Nanobody substitutions against an AlpA family regulator

The target is an AlpA family transcriptional regulator from Bradyrhizobium, possibly a single domain of it.

Target sequence: MSEVLYLKSAQVRARYGGASDMWIVRRMRDDGFPEPVYFGAQRFWRERDLVTWEKQQIKSPKERPARDMRRVRAAKKVVRA

Starting nanobody: EVQLVESGGGLVQAGGSLRLSCAASGSDSILIISRWYRQAPGKQRELVASIYGNGRTYYVDSVKGRFTISRDNAENTLYLQMNSLKPEDTAVYYCWDFRYGGRFDRYWGQGTQVTVSS

The two are predicted to dock like this:
């Protein structure tokens, strides 16, 4: 049973070691970091979008030389609408 | 507060071209993403194209190869070049910015009508 987890900006910054809002800005602008979703005027990031982005960063050619690591990573479930 | 104003819409025959512009004014905020959306009567607004602050672009399948999104950062203006227009492209086209100026904020333009006659 999975739940959709939504994180506020402060929780996102804490996830990445106390990063700044400007770190988030640069990641969205430059590196495909997920955009927030909005409920009314309140903005949130979905945790599963963050996990997806993190996996993509790990797969960079410099940091992912072994082909087998991708198959092992398949244990993470992708949930789509 | 950022204001977005679209222009360049109009009536064009199928197969024709239009170039839409969206001028941004009013703030020192940092641009993160710009987009074009469109909305046909009675339909939901849909994404057309995105351009990120680093220049990377994205297009929905229905417009790939026909539309080009671009941005002139010095003039703070977003463009959509629309070629090989089809009647299905008829819609109000809206520009949209996602920006940071101490807060993350979204801004919409007022829209410009594009009508493609068969």
């Amino acid at each position: 049973m999975s739940e959709v987890l939504y994180l506020k900006s402060a929780q996102v910054r804490a996830r990445y070691g106390g990063a700044s809002d400007m770190w988030i800005v640069r990641r969205m602008r430059d590196d495909g970091f997920p955009e927030p979703v909005y409920f009314g005027a309140q903005r949130f990031w979905r945790e599963r979008d963050l996990v997806t982005w993190e996996k993509q960063q790990i797969k960079s050619p410099k940091e992912r030389p072994a082909r087998d690591m991708r198959r092992v990573r398949a244990a993470k479930k992708v949930v789509r609408a | 507060e950022v204001q977005l104003v679209e222009s360049g819409g109009g009536l064009v025959q199928a197969g024709g071209s239009l170039r839409l512009s969206c001028a941004a004014s009013g703030s020192d905020s940092i641009l993160i993403i710009s987009r074009w959306y469109r909305q046909a009567p009675g339909k939901q607004r849909e994404l057309v194209a995105s351009i990120y602050g680093n220049g990377r672009t994205y297009y929905v399948d229905s417009v790939k190869g026909r539309f080009t999104i671009s941005r002139d950062n010095a003039e703070n203006t977003l463009y959509l070049q629309m070629n090989s227009l089809k009647p299905e492209d008829t819609a109000v086209y809206y520009c949209w910015d996602f920006r940071y100026g101490g807060r993350f904020d979204r801004y919409w333009g007022q829209g410009t009508q594009v009508t493609v006659s068969s």

The site spans a helical stretch of the target from Asp21 to Asp30, loop residues including Glu35 and Pro36, and the strand residues Tyr38, Arg43 and Trp45. Both chains are numbered sequentially, without an antibody scheme. All structures and binding outcomes here are a model's predictions, not measurements. Each mutant is made from, and compared with, the current lead, initially the starting nanobody.

1. What happens when the binder's Ile32, in CDR1, changes to Tyr? The mutant scores far below the starting design. Ile32 rests against the target's Val25, Met28 and Arg29, whereas with tyrosine the model cannot place the binder reliably. A compact aliphatic group probably fits this helix face better than a long ring with a polar tip.

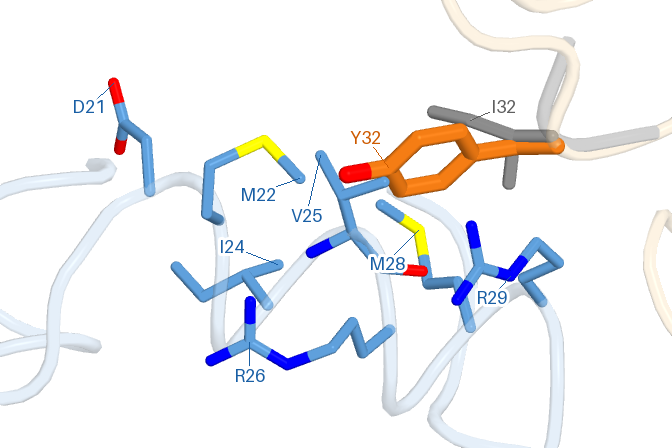
Ile32 to Tyr beside the target's Val25, Met28 and Arg29, with the old side chain gray, the new one orange and target residues blue. Only one of the repeated predictions is pictured each time, with dashes for its possible hydrogen bonds; only those that persist from model to model count as bonds in the text.

2. How does the binder fare with Leu31 to Ile in CDR1 and Arg99 to Tyr in CDR3? The pair is predicted to be severely damaging. Leu31 only grazes the target's Arg29 and Arg99 has no lasting contact, yet no dependable pose remains. The contacts do not explain the loss.

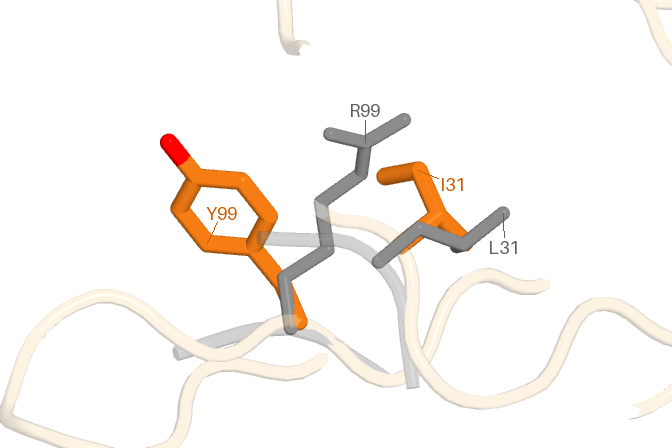
Arg99 to Tyr and Leu31 to Ile, with no target residue near enough to draw.

3. What about Tyr52 to Asn in CDR2, together with Phe104 to Tyr in CDR3? The modelled interface deteriorates sharply, leaving the binder's position uncertain. Tyr52 lightly brushes the target's Met28, Arg29 and Glu35, while Phe104 lies against its Asp21, Ile24, Val25, Met28, Arg43 and Trp45. This mutant alone cannot tell us which substitution is responsible.

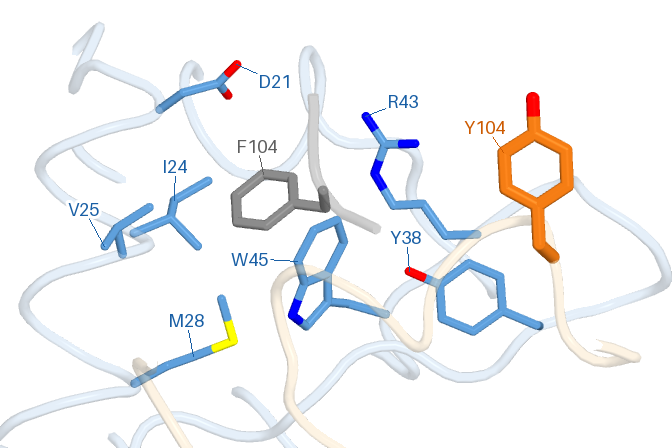
Phe104 to Tyr among the target's Ile24, Val25, Met28, Arg43 and Trp45.

4. And if Leu31 to Ile is combined with Phe104 to Tyr? This mutant is predicted to bind more tightly and becomes the current lead. Position 31 still just skims the target's Arg29. Tyr104 gives up the target's Asp21 and Ile24, keeps Val25, Met28, Arg43 and Trp45, and hydrogen bonds through its backbone to Arg43. A ring with a hydroxyl may suit this partly polar patch, though neither substitution can claim the gain alone. Their success together casts suspicion on Tyr99 and Asn52 in the preceding mutants.

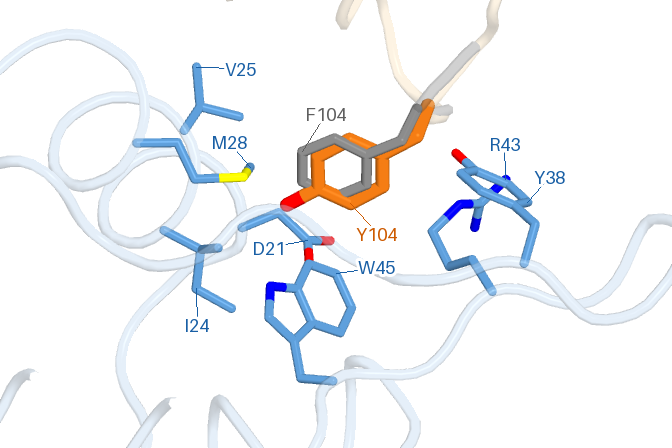
Phe104 to Tyr, with the target's Val25, Met28, Arg43 and Trp45.

5. What does Tyr52 to Arg do by itself? It scores far below the current lead. The tyrosine's light contacts with the target's Met28, Arg29 and Glu35 give way to an unresolved binding mode. Arginine could in principle pair with that glutamate, but a nearby opposite charge is no guarantee of a fit.

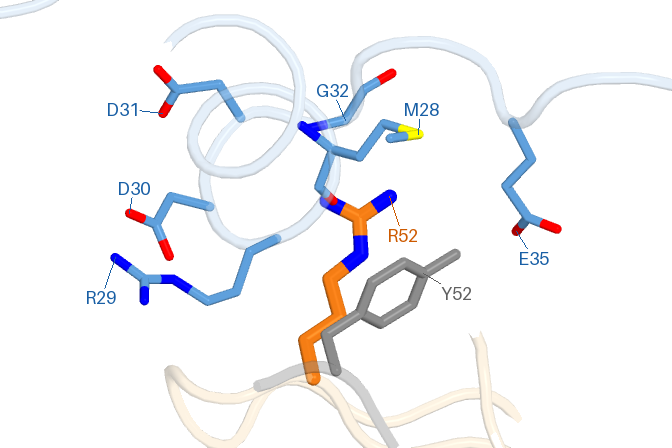
Tyr52 to Arg near the target's Met28, Arg29, Gly32 and Glu35.

6. Suppose Tyr52 to Arg is joined by Arg35 to Lys in CDR1? Predicted binding is much weaker than the current lead's, with no credible pose. The binder's Arg35 forms a salt bridge with the target's Glu35, and lysine keeps the charge but offers less reach and fewer hydrogen bonds. Since Arg52 alone already loses the pose, we learn little about lysine.

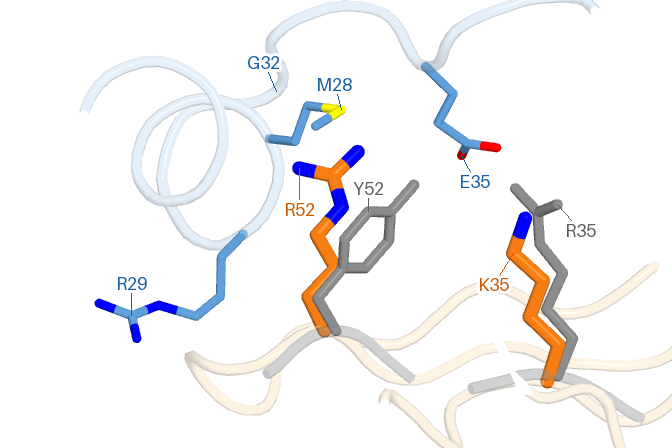
Tyr52 to Arg and Arg35 to Lys, with the target's Met28, Arg29 and Glu35.

7. How do Ile33 to Glu in CDR1 and Tyr104 to Leu compare? They are predicted to be highly damaging, and the binder no longer docks convincingly. Ile33 leans on the target's Glu35, so glutamate would bring like charges together. Leucine removes the flat ring that covers the target's Met28 and Trp45. Either could account for the result.

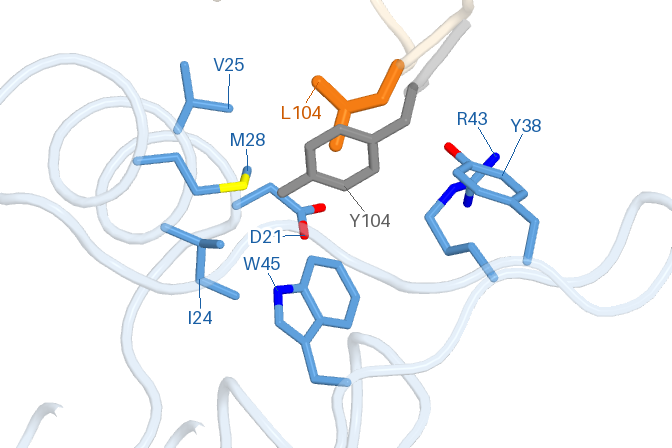
Tyr104 to Leu beside the target's Val25, Met28, Arg43 and Trp45.

8. What follows from Ile30 to Val and Ile31 to Val, both in CDR1? The modelled interface deteriorates. Ile30 sits against the target's Met22, but Val30 loses that contact and merely brushes Val25 and Arg29. Position 31 grazes the target's Arg29 as before. The shorter reach at 30 is the likelier cause, although it is not tested alone.

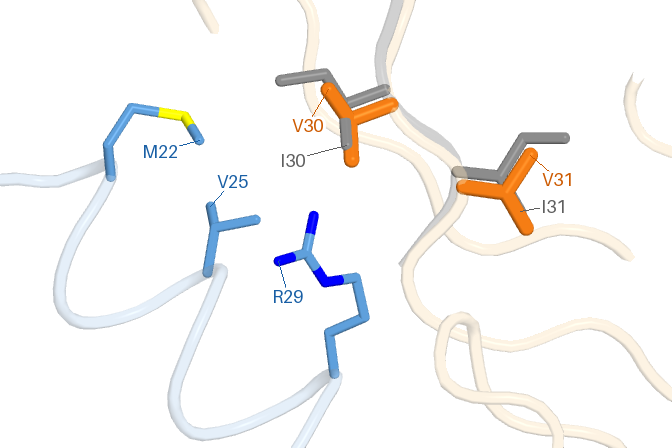
Ile30 to Val and Ile31 to Val near the target's Met22, Val25 and Arg29.

9. What of Phe98 to Lys and Tyr104 to Met, both in CDR3? The mutant scores far below the current lead and has no trustworthy pose. Phe98 covers the target's Met28 and Pro36, and Tyr104 also meets Met28. Replacing both rings with flexible chains, one of them charged, plausibly dismantles this hydrophobic cluster.

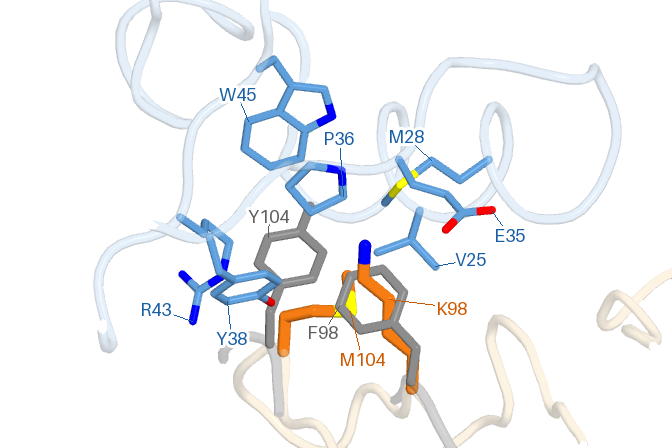
Tyr104 to Met and Phe98 to Lys around the target's Met28, Pro36 and Trp45.

10. Where do Ile30 to Val and Tyr104 to His leave the binder? It is predicted to bind far more weakly, without a settled position. Valine may again fall short of the target's Met22, while histidine offers its Val25, Met28 and Trp45 a smaller, more polar ring. Val30 still permits a pose in mutant 8, so histidine is the stronger suspect.

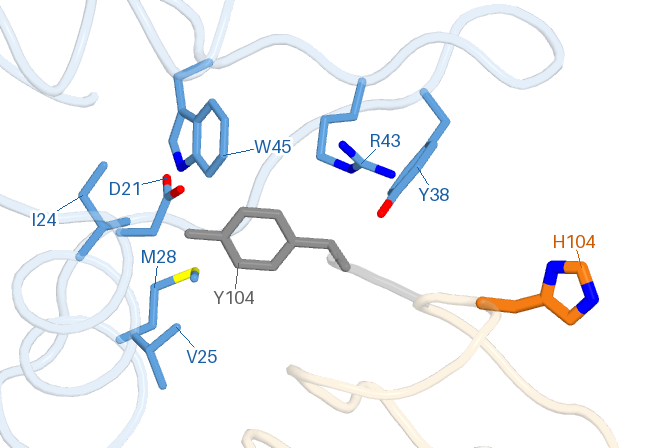
Tyr104 to His, with the target's Val25, Met28, Arg43 and Trp45.

11. What happens with Asp28 to Ile in CDR1 alongside Tyr52 to Arg? The modelled interface improves, and both substitutions enter the current lead. Where tyrosine made only glancing contacts, Arg52 hydrogen bonds to the backbone of the target's Met28 and Phe33 and lies against Gly32. Arginine is well suited to donating such bonds. The binder's Asn54 also gains a backbone-to-backbone hydrogen bond with the target's Arg29. This mutant differs from mutant 5 only by Ile28, which, like the aspartate, has no stable target contact. Its help seems indirect, perhaps through the shape or charge of CDR1.

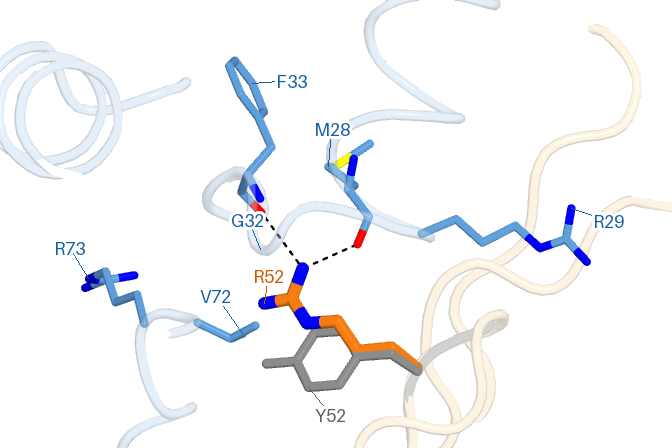
Tyr52 to Arg beside the target's Met28, Arg29, Gly32 and Phe33.

12. What is the effect of Ile31 to Trp with Ile33 to Phe? The pair scores far below the current lead. The rings reach the same target residues as before, Arg29 faintly and Glu35 more fully. The binder gains contacts through Ile32, Gly53 and Tyr100, but its Arg52 leaves the target's Gly32 and its Asn54 stops packing against Arg29. The added bulk may disturb the neighbouring CDR2.

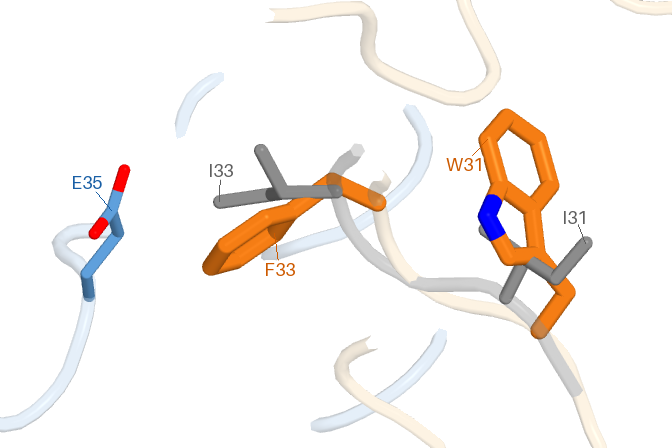
Ile33 to Phe and Ile31 to Trp, with the target's Glu35.

13. Does Arg56 to Phe, in CDR2, make a difference? It is predicted to be tolerated, scoring about level with the current lead, which stays unchanged. Arg56 bonds to the backbone of the target's Asp30 in the starting design, but by now has no persistent contact. Phenylalanine makes none either, which fits the neutral result.

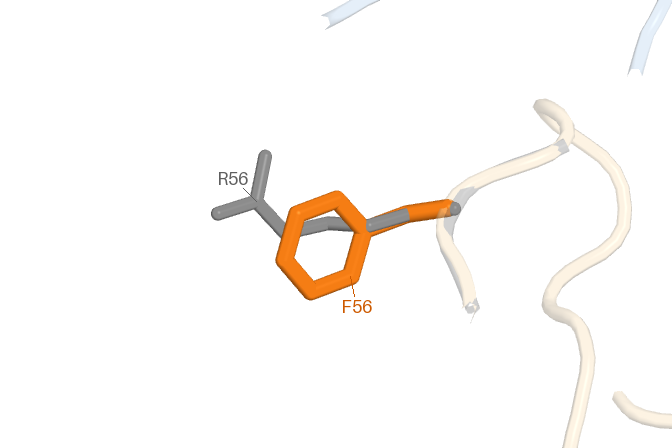
Arg56 to Phe, with no target residue within drawing range.

14. How about Ile33 to Val with Arg106 to Lys in CDR3? The mutant is predicted to bind more weakly. Val33 still touches the target's Glu35 and Lys106 its Tyr38, while the binder's Arg52 trades the target's Gly32 for a salt bridge with Glu35. Lysine may cover a ring less well than arginine's flat tip, but the contacts do not settle the cause.

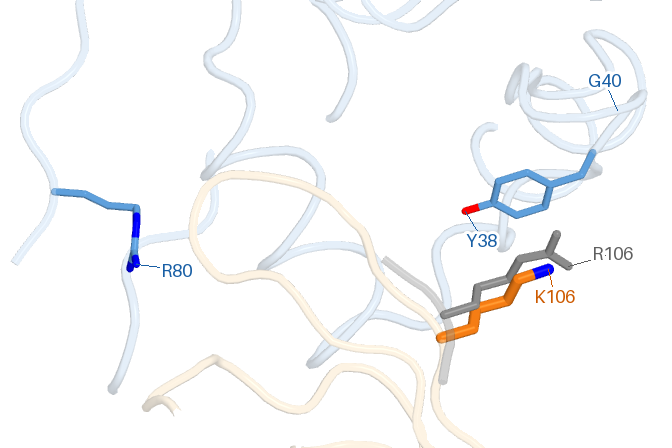
Arg106 to Lys near the target's Tyr38, Gly40 and Arg80.

15. What comes of Tyr58 to His in CDR2 and Phe98 to Lys? The modelled interface deteriorates badly, and no reliable pose emerges. Tyr58 has no regular contact with the target, whereas Phe98 covers its Met28 and Pro36. As in mutant 9, a charge on that nonpolar surface is a plausible cause, though never isolated.

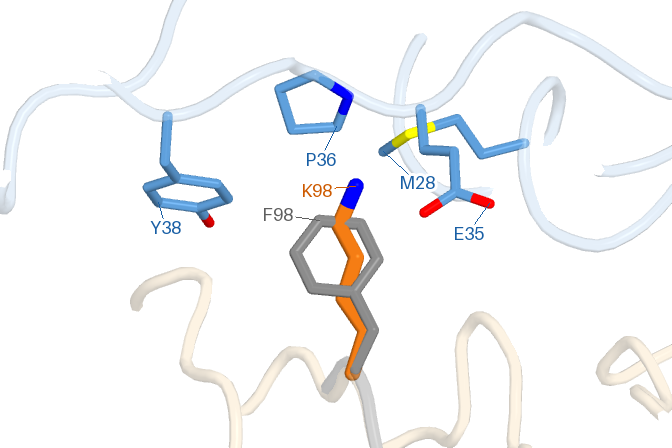
Phe98 to Lys beside the target's Met28, Glu35, Pro36 and Tyr38.

16. And Ile33 to Ser on its own? The substitution is predicted to be advantageous and is carried into the current lead. Isoleucine only presses against the target's Glu35, while serine hydrogen bonds to it. The binder's Arg52 moves off the target's Gly32 to pack against Glu35 and form a salt bridge. That bridge also appears in mutant 14 without a net gain, suggesting that serine's hydroxyl matters as well as its small size.

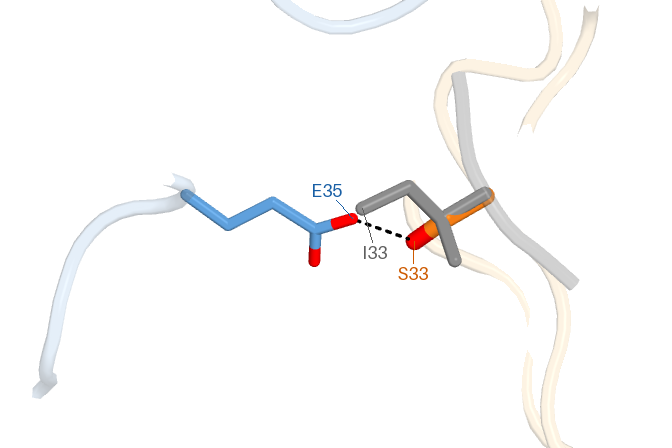
Ile33 to Ser next to the target's Glu35.

17. What results from Phe98 to Leu with Tyr104 to Phe? The mutant scores below the current lead, and the pose shifts. Leu98 adds the target's Glu35 and Tyr38 to Met28 and Pro36. Phe104 keeps the tyrosine's partners, adds the target's Ser9, Asp21 and Ile24, and makes backbone hydrogen bonds to Tyr38 and Arg43. Other binder residues reach the target's Met69 and Val78. These wider contacts do not explain the decline, and need not mean a better fit.

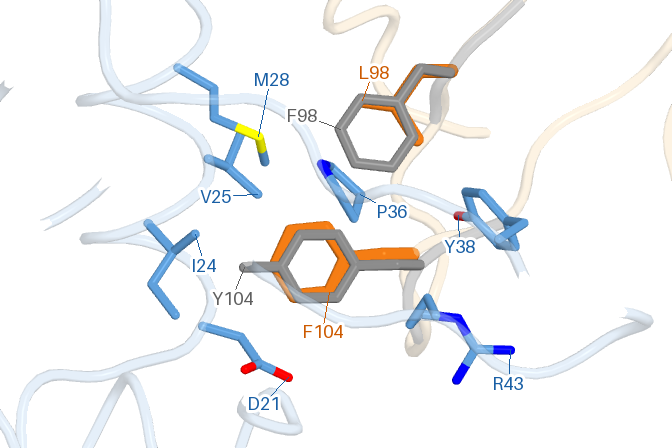
Tyr104 to Phe and Phe98 to Leu among the target's Val25, Met28, Pro36, Tyr38 and Arg43.

18. What does Ile31 to Phe do alone? Predicted binding is weaker. Both side chains scarcely reach the target's Arg29, yet the pose moves. As may be true of tryptophan in mutant 12, a ring here could alter how CDR1 sits while adding no useful contact.

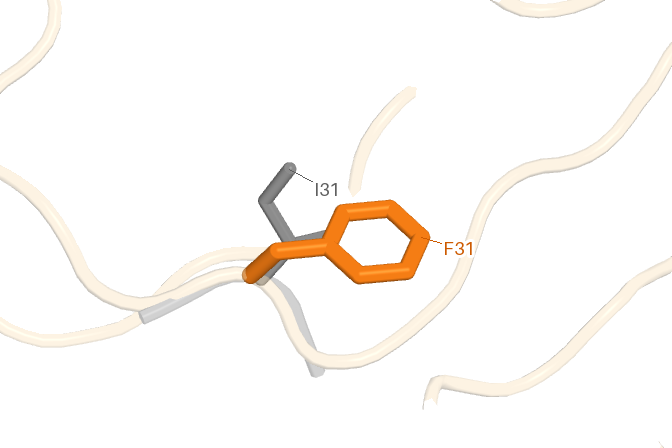
Ile31 to Phe, with no target residue close enough to show.

19. How does the binder respond to Ile31 to Leu and Arg52 to Tyr? Restoring these starting residues is predicted to be damaging. Position 31 keeps its faint touch on the target's Arg29. Tyr52 loses arginine's bonds to the target's Met28, Phe33 and Glu35, and the binder's Asn54 no longer packs against Arg29. Although Phe98 gains contact with the target's Glu35, the lost polar network probably outweighs it.

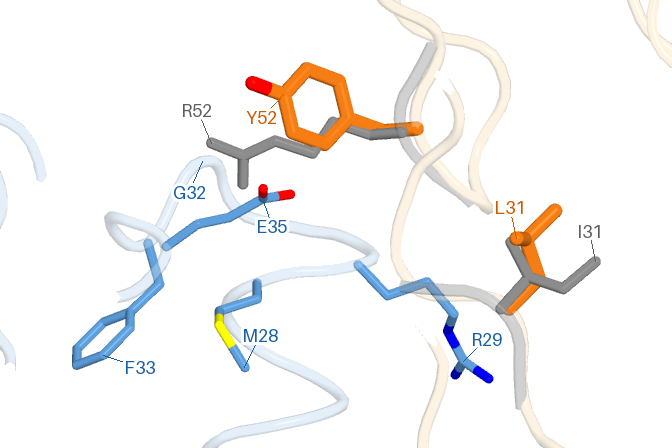
Arg52 to Tyr and Ile31 to Leu, with the target's Met28, Arg29, Phe33 and Glu35.

The best design overall is mutant 16, carrying Ile28, Ile31, Ser33, Arg52 and Tyr104. It scores far above the starting nanobody, and its interface is predicted with confidence.

Final sequence: EVQLVESGGGLVQAGGSLRLSCAASGSISIIISSRWYRQAPGKQRELVASIRGNGRTYYVDSVKGRFTISRDNAENTLYLQMNSLKPEDTAVYYCWDFRYGGRYDRYWGQGTQVTVSS

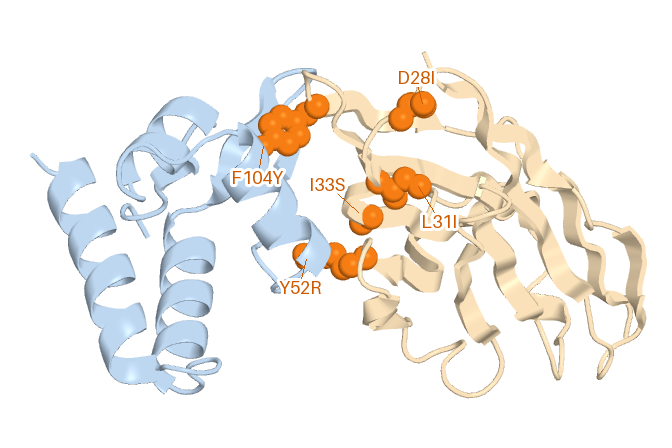
The final complex, with the target pale blue, the binder pale orange and side chains that differ from the start as orange spheres.

What, then, does this target want? The predictions favor nonpolar cover for its Met22, Val25, Met28, Pro36 and Trp45, supplied by isoleucines at binder positions 30 and 32 and aromatic rings at 98, 100 and 104. Around the target's Glu35 they favor hydrogen bond donors and positive charge: a small Ser33, Arg35, and Arg52, which also engages the target's backbone but succeeds only with Ile28 present. The binder's Asn54 holds the end of the helix at the target's Arg29 and Asp30, and its Arg106 rests on the target's Tyr38.

The predictions disfavor rings at binder positions 31 and 32. Less certainly, because these come in pairs, they disfavor shortening 30, acid or bulk at 33, charge at 98, and leucine, methionine or histidine at 104. Position 56 accepts a very different side chain, but positions 28 and 31 show that a residue with little or no contact can still change the predicted fit.